Mutating a nanobody against a Segatella pyrophosphokinase

The target is 2-amino-4-hydroxy-6-hydroxymethyldihydropteridine pyrophosphokinase from Segatella: MSNSVKIILSIGSNVNQMENVLYAKSLLKCLLDNIHFTEMIWTEPIGIVSDKYVNCMAEAMTAMHLDKLQFELKKIEQLCGRQPEDKERGTVHMDIDILKYGDKRLHLKDWERPYVKQLMVLL

The starting nanobody, numbered sequentially along its chain: EVQLQESGGGLVQAGGSLRLSCAASGSIFSIYNFGWYRQAPGKQREVVAVIFSNGIADYVDSVKGRFTISRDNAKNTVYLQMNSLKPEDTAVYYCNVFRPGASRPNEWGKGTLVTVSS

Computed backbone of the complex, before any changes:
Amino acid sequence: MSNSVKIILSIGSNVNQMENVLYAKSLLKCLLDNIHFTEMIWTEPIGIVSDKYVNCMAEAMTAMHLDKLQFELKKIEQLCGRQPEDKERGTVHMDIDILKYGDKRLHLKDWERPYVKQLMVLL
Amino acid sequence: EVQLQESGGGLVQAGGSLRLSCAASGSIFSIYNFGWYRQAPGKQREVVAVIFSNGIADYVDSVKGRFTISRDNAKNTVYLQMNSLKPEDTAVYYCNVFRPGASRPNEWGKGTLVTVSS
Repeated sequence: MSNSVKIILSIGSNVNQMENVLYAKSLLKCLLDNIHFTEMIWTEPIGIVSDKYVNCMAEAMTAMHLDKLQFELKKIEQLCGRQPEDKERGTVHMDIDILKYGDKRLHLKDWERPYVKQLMVLL
Repeated sequence: EVQLQESGGGLVQAGGSLRLSCAASGSIFSIYNFGWYRQAPGKQREVVAVIFSNGIADYVDSVKGRFTISRDNAKNTVYLQMNSLKPEDTAVYYCNVFRPGASRPNEWGKGTLVTVSS
């Protein structure tokens, strides 16, 4: 019996965008099994005035429980330079969101965003 | 703390190849991640390829399949093999320690100029 579940991640940065996304991808390859990434695309910010984003999405397998996975993803965000004050400055060094964990959908509003729809088809 | 010297640039016809070298000195080479970066006239410096201490490499989409980054820990050297060169690859190429979240970036070297003629 497999304890592994399929997950979908959204990955984004609006500062040092390509460098931060490439670094996050390398750390995710070490953390997760059978990971597949979409291409990286440039997108306009949603809801705030900030620099452009680079986004990609990933599909992978994990045996981690959801809370353990969230903890590990938070560590990757911090390694990319995330600071508590970044939100007030409109700076996103790295956001990694779980959009799907097994049969559960998370961040439901994000599923309606144009770049998510665009990249989801490529997974 | 890590001193880096780029070499291997030059003038090449479109479709040609060049191999860049990055000699590293200072701290222990084998524990660092490295990147190749480029800056075209009037543009910001951008990363093009990265190689991690465990040997895993990754690339921006525009160079995938054409560029290969590698490292030789015995020689303290990082390489960038550039094949199928295009005029839009024209830039000064730099190598550096790849640490996107670090607060103290390593100093940039002089770089090596790559010019791709049509």

Every structure and binding effect here is computed, not measured.

Q: Gain, loss or no change from mutating the binder's aspartate 58 to glutamate, in CDR2?

A: A predicted gain. Asp58 rests against target Leu22 and forms salt bridges with Lys25 and Lys29. Glu58 keeps the Lys29 bridge and lies along Leu22, Lys25, Ser26 and Lys29, so its extra methylene probably improves the fit while preserving the charge. This mutant becomes the running best.

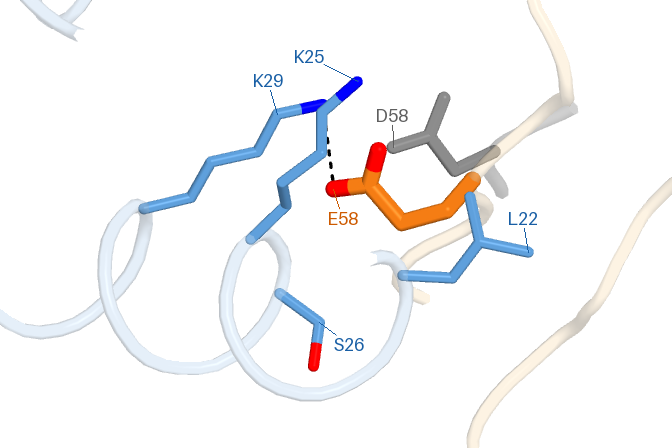
Aspartate 58 (old side chain, gray) to glutamate (new, orange), with target Leu22, Lys25, Ser26 and Lys29 (blue). Throughout, dashed lines are the polar contacts of just the one model drawn; the discussion ignores those that don't recur across predictions.

Q: True or false: glutamate 58 to aspartate, with arginine 104 to glycine in CDR3, strengthens binding.

A: False; predicted binding gets far weaker, and no reliable pose emerges. The reversion presumably gives up glutamate's reach. Arg104 has no stable target contact, though glycine might loosen its loop. Both mutations are dropped.

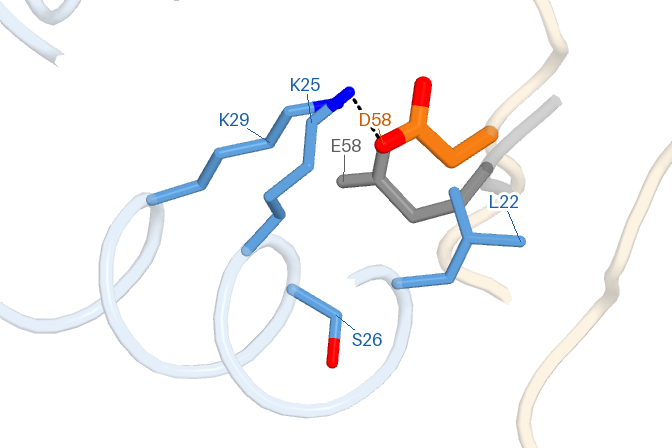
Glutamate 58 to aspartate, with target Leu22, Lys25, Ser26 and Lys29.

Q: Can I order tyrosine 32 to asparagine, in CDR1, without worrying about losing binding?

A: Yes, binding is predicted to improve. Neither residue steadily touches the target, so the effect may be indirect: binder Arg104 gains a salt bridge to target Glu19. Asn32 is carried forward.

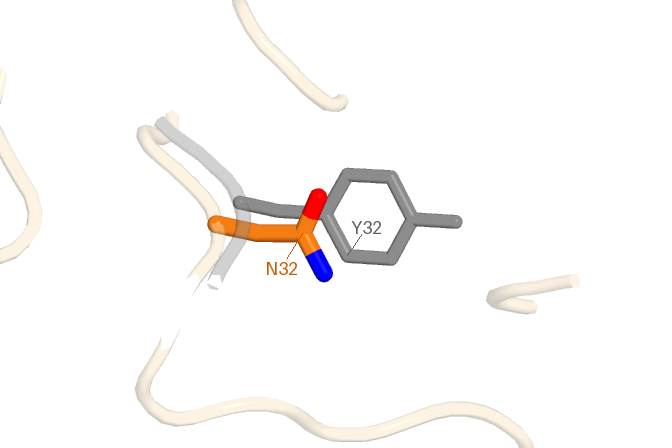
Tyrosine 32 to asparagine, with no target residue near enough to draw.

Q: Does the CDR3 mutant with phenylalanine 98 to arginine and serine 103 to arginine enhance binding?

A: No, it sharply reduces predicted binding and is discarded. Phe98 sits against target Glu19 and Tyr23, while Ser103 grazes Asn16. The mutant cannot be placed reliably, and neither arginine can be blamed alone.

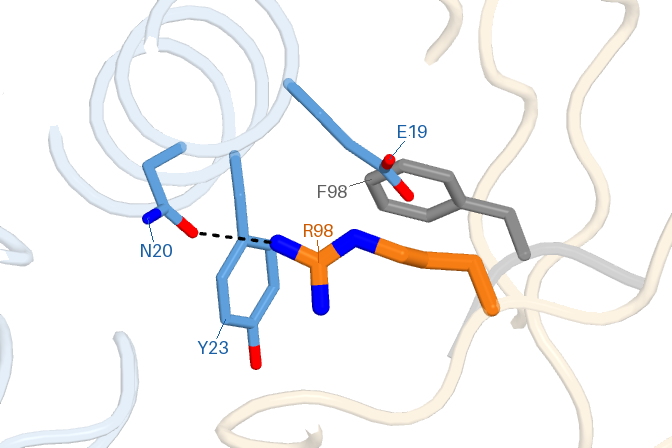
Phenylalanine 98 to arginine, with target Glu19, Asn20 and Tyr23.

Q: Does phenylalanine 52 to leucine with glutamate 58 to arginine, both in CDR2, favour or disfavour binding?

A: The pair strongly disfavours predicted binding and is dropped. Phe52 meets target Tyr23 and Ser26, and Glu58 now bridges both Lys25 and Lys29. A positive charge beside those lysines is a plausible culprit, but there is no dependable pose to check.

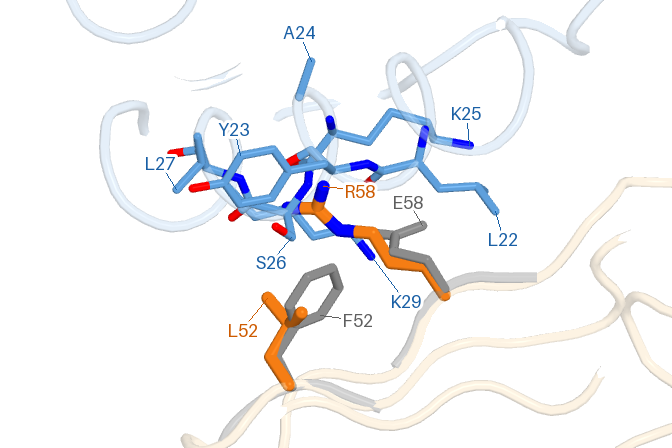
Phenylalanine 52 to leucine and glutamate 58 to arginine, laid onto the earlier pose near target Tyr23, Lys25 and Lys29.

Q: True or false: with glycine 101 to glutamate, in CDR3, the mutant binds less tightly than the running best.

A: True, it is predicted to bind less tightly. Gly101 skims target Asn20, Leu79, Cys80 and Gly81. Glu101 brushes only Leu79, and binder Arg104 loses its bridge to Glu19, although binder Ile56 gains contact with Lys29. Glycine stays.

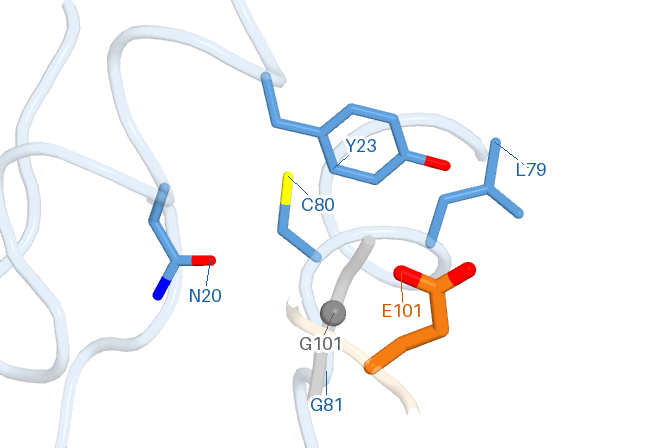
Glycine 101 to glutamate, with target Asn20, Tyr23, Leu79, Cys80 and Gly81.

Q: Gain, loss or no change from glycine 101 to aspartate?

A: A large predicted loss, leaving no trustworthy pose. Aspartate holds its charge near the backbone, perhaps where glycine's close approach leaves little room for it. The running best stands.

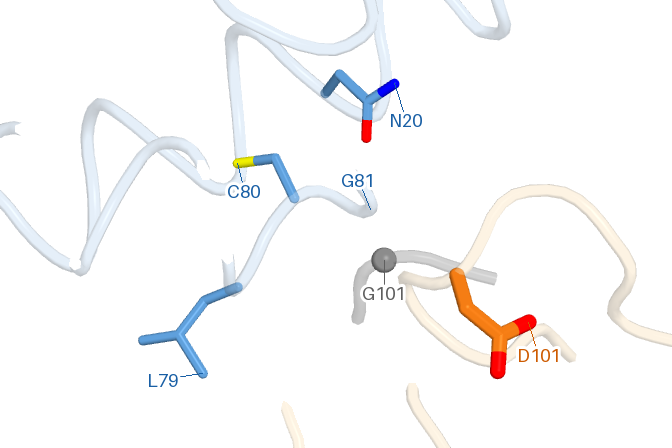
Glycine 101 to aspartate, with target Asn20, Leu79, Cys80 and Gly81.

Q: True or false: glycine 101 to leucine strengthens binding.

A: False; computed binding gets weaker. Leucine nestles against target Leu79 and Cys80, so contacts do not explain the loss. Since acidic and hydrophobic replacements both suffer, glycine's small size or backbone freedom may be what matters, and it stays.

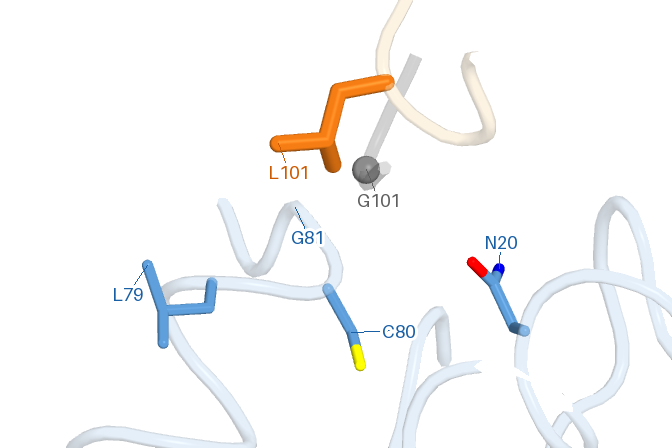
Glycine 101 to leucine, with target Asn20, Leu79, Cys80 and Gly81.

Q: Can I order alanine 102 to aspartate with serine 103 to arginine, in CDR3, without losing binding?

A: Yes, predicted binding holds about steady. Both original residues graze target Asn16; Asp102 brushes Val15, Asn16 and His93, and Arg103 brushes Leu79. Binder Gly101 and Arg104 gain hydrogen bonds to Asn16 without evident benefit. The pair is not kept.

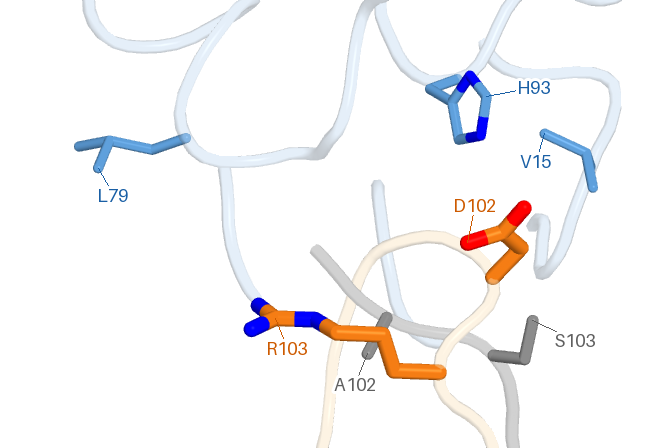
Alanine 102 to aspartate and serine 103 to arginine, with the old binder laid onto the new pose near target Val15, Leu79 and His93.

Q: Does combining phenylalanine 52 to leucine with serine 103 to arginine enhance binding?

A: Yes, it enhances predicted binding, and both are kept. Leu52 retains the contacts with target Tyr23 and Ser26, while Arg103 trades serine's faint touch on Asn16 for a hydrogen bond to Gln83. Binder Tyr37 hydrogen-bonds to Glu19 as Arg104 loses its bridge there, and binder Ile56 reaches Lys29 and Cys30. Neither mutation earns sole credit.

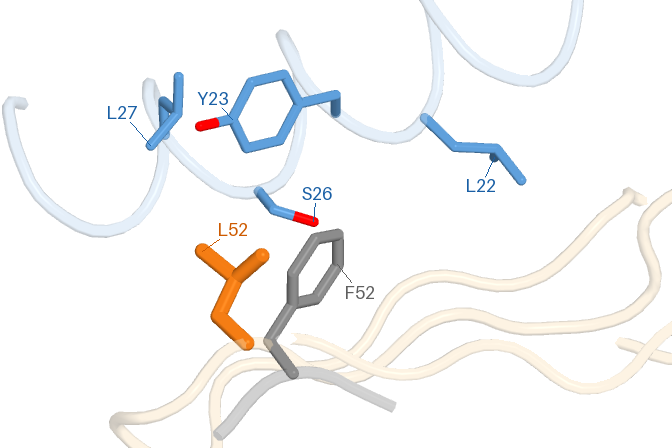
Phenylalanine 52 to leucine, with target Leu22, Tyr23, Ser26 and Leu27.

Q: On this running best, does phenylalanine 98 to arginine favour or disfavour binding?

A: It is predicted to do neither, so Phe98 stays. Arg98 still lies against target Tyr23, forms a salt bridge with Glu19, and hydrogen-bonds to Asn20 and the Cys80 backbone. The cost of shedding water, and binder Pro100 losing contact with Tyr23, may offset these gains. Arg98 and Arg103 fare badly together when position 52 is phenylalanine, so context appears to matter.

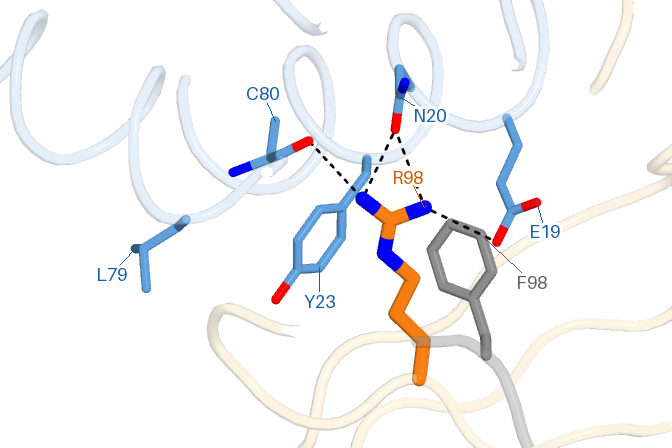
Phenylalanine 98 to arginine, with target Glu19, Asn20, Tyr23 and Cys80.

Q: True or false: with valine 50 to isoleucine in CDR2 and alanine 102 to aspartate, the mutant binds less tightly than the running best.

A: False; it is predicted to bind more tightly, and both are carried forward. Ile50, like valine, presses on target Leu22, while position 102 has no stable contact before or after. Isoleucine may fill the space better, but the contacts do not settle which mutation helps.

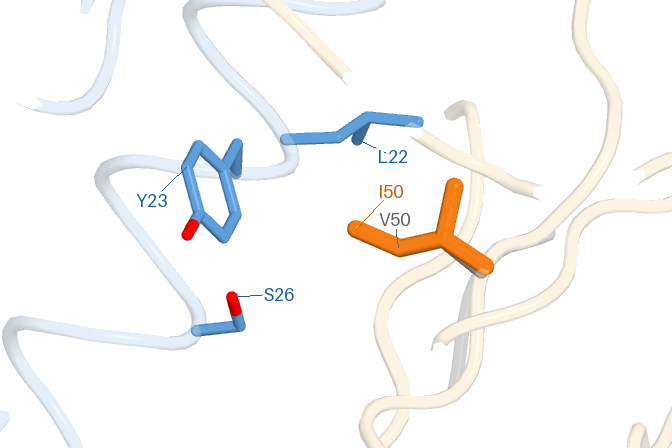
Valine 50 to isoleucine, with target Leu22, Tyr23 and Ser26.

Q: Gain, loss or no change from glutamate 58 to tryptophan with tyrosine 59 to threonine, in CDR2?

A: A large predicted loss, with no credible pose. Tyr59 only skims target Leu22 and Met40, so suspicion falls on the bulky tryptophan, which cannot form glutamate's salt bridges to Lys25 and Lys29. Neither is kept.

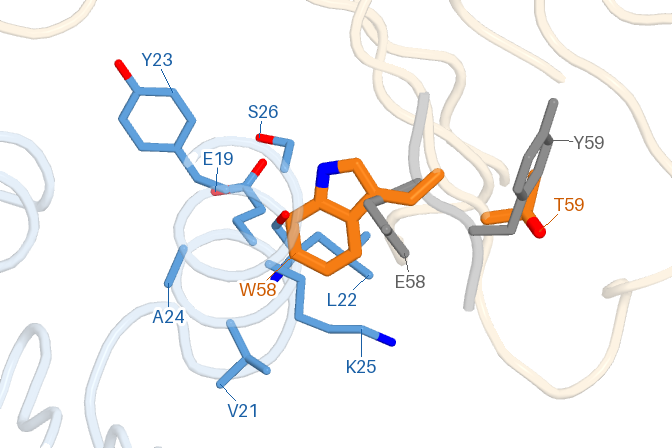
Glutamate 58 to tryptophan and tyrosine 59 to threonine, laid onto the earlier pose near target Leu22, Lys25 and Ser26.

Q: True or false: isoleucine 50 to tyrosine with glycine 101 to tryptophan strengthens binding.

A: False; modelled binding gets far weaker, and the pair is dropped. Ile50 already meets target Leu22, and Gly101 grazes Gly81. Large rings could crowd either site, though the pose is too uncertain to tell.

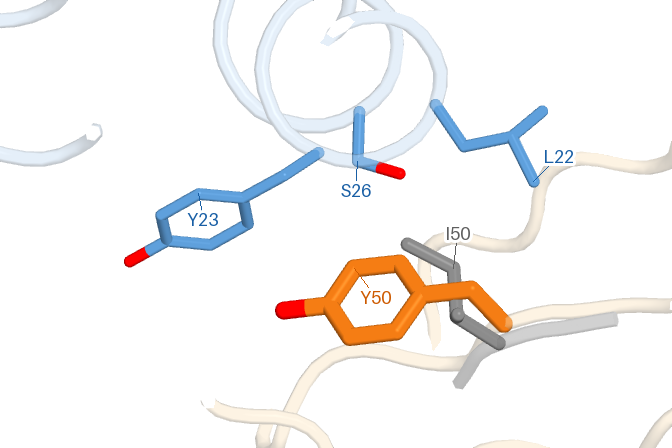
Isoleucine 50 to tyrosine, with target Leu22, Tyr23 and Ser26.

Q: Can I order leucine 52 to tyrosine with glutamate 58 to tyrosine without losing binding?

A: No, binding is expected to drop steeply, and the pose changes. Tyr52 keeps contact with target Tyr23 and hydrogen-bonds to the backbone of Glu19 and Tyr23, but loses Ser26. Tyr58 retains only Leu22, forfeiting both lysine bridges. The new bonds apparently cannot compensate, and the running best stands.

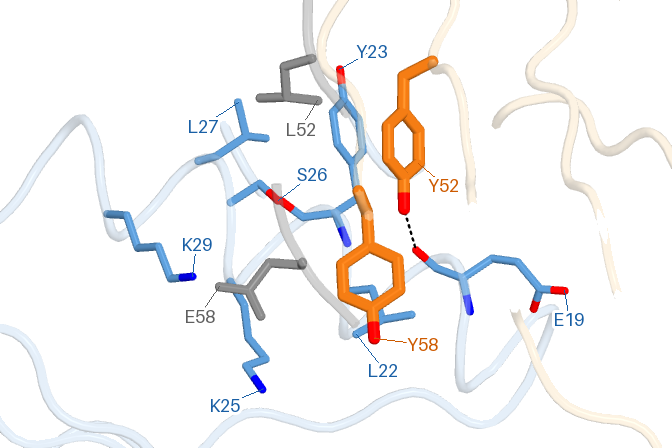
Leucine 52 to tyrosine and glutamate 58 to tyrosine, with target Glu19, Leu22, Tyr23, Lys25 and Lys29.

The overall best, predicted to bind far better than the start, carries tyrosine 32 to asparagine, valine 50 to isoleucine, phenylalanine 52 to leucine, aspartate 58 to glutamate, alanine 102 to aspartate and serine 103 to arginine.

Its sequence is: EVQLQESGGGLVQAGGSLRLSCAASGSIFSINNFGWYRQAPGKQREVVAIILSNGIAEYVDSVKGRFTISRDNAKNTVYLQMNSLKPEDTAVYYCNVFRPGDRRPNEWGKGTLVTVSS

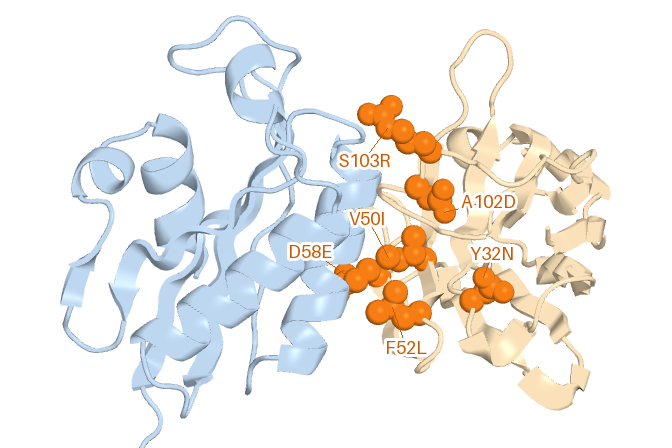
The final complex, with the target pale blue, the binder pale orange and the mutated side chains as orange spheres.

The predictions favour a binder that covers the target helix from Met18 to Cys30. They prefer glutamate at binder position 58 to pair with target Lys25 and Lys29, and aliphatic side chains nearby: Val47 and Ile50 on target Leu22, Leu52 on Tyr23 and Ser26, and Ile56 on Ser26, Lys29 and Cys30. Binder Phe98 and Pro100 also cover Tyr23, with arginine a match for Phe98 only in the Leu52 background. Binder Tyr37 and Asp61, never varied, hydrogen-bond to target Glu19 and the Met40 backbone respectively.

At the margins, the predictions favour asparagine at binder position 32 and glycine at 101. They argue against giving up the negative charge at 58 or introducing large aromatics at 50, 52 or 58, although that evidence comes entirely from paired mutations. Extra contacts alone do not ensure better predicted binding.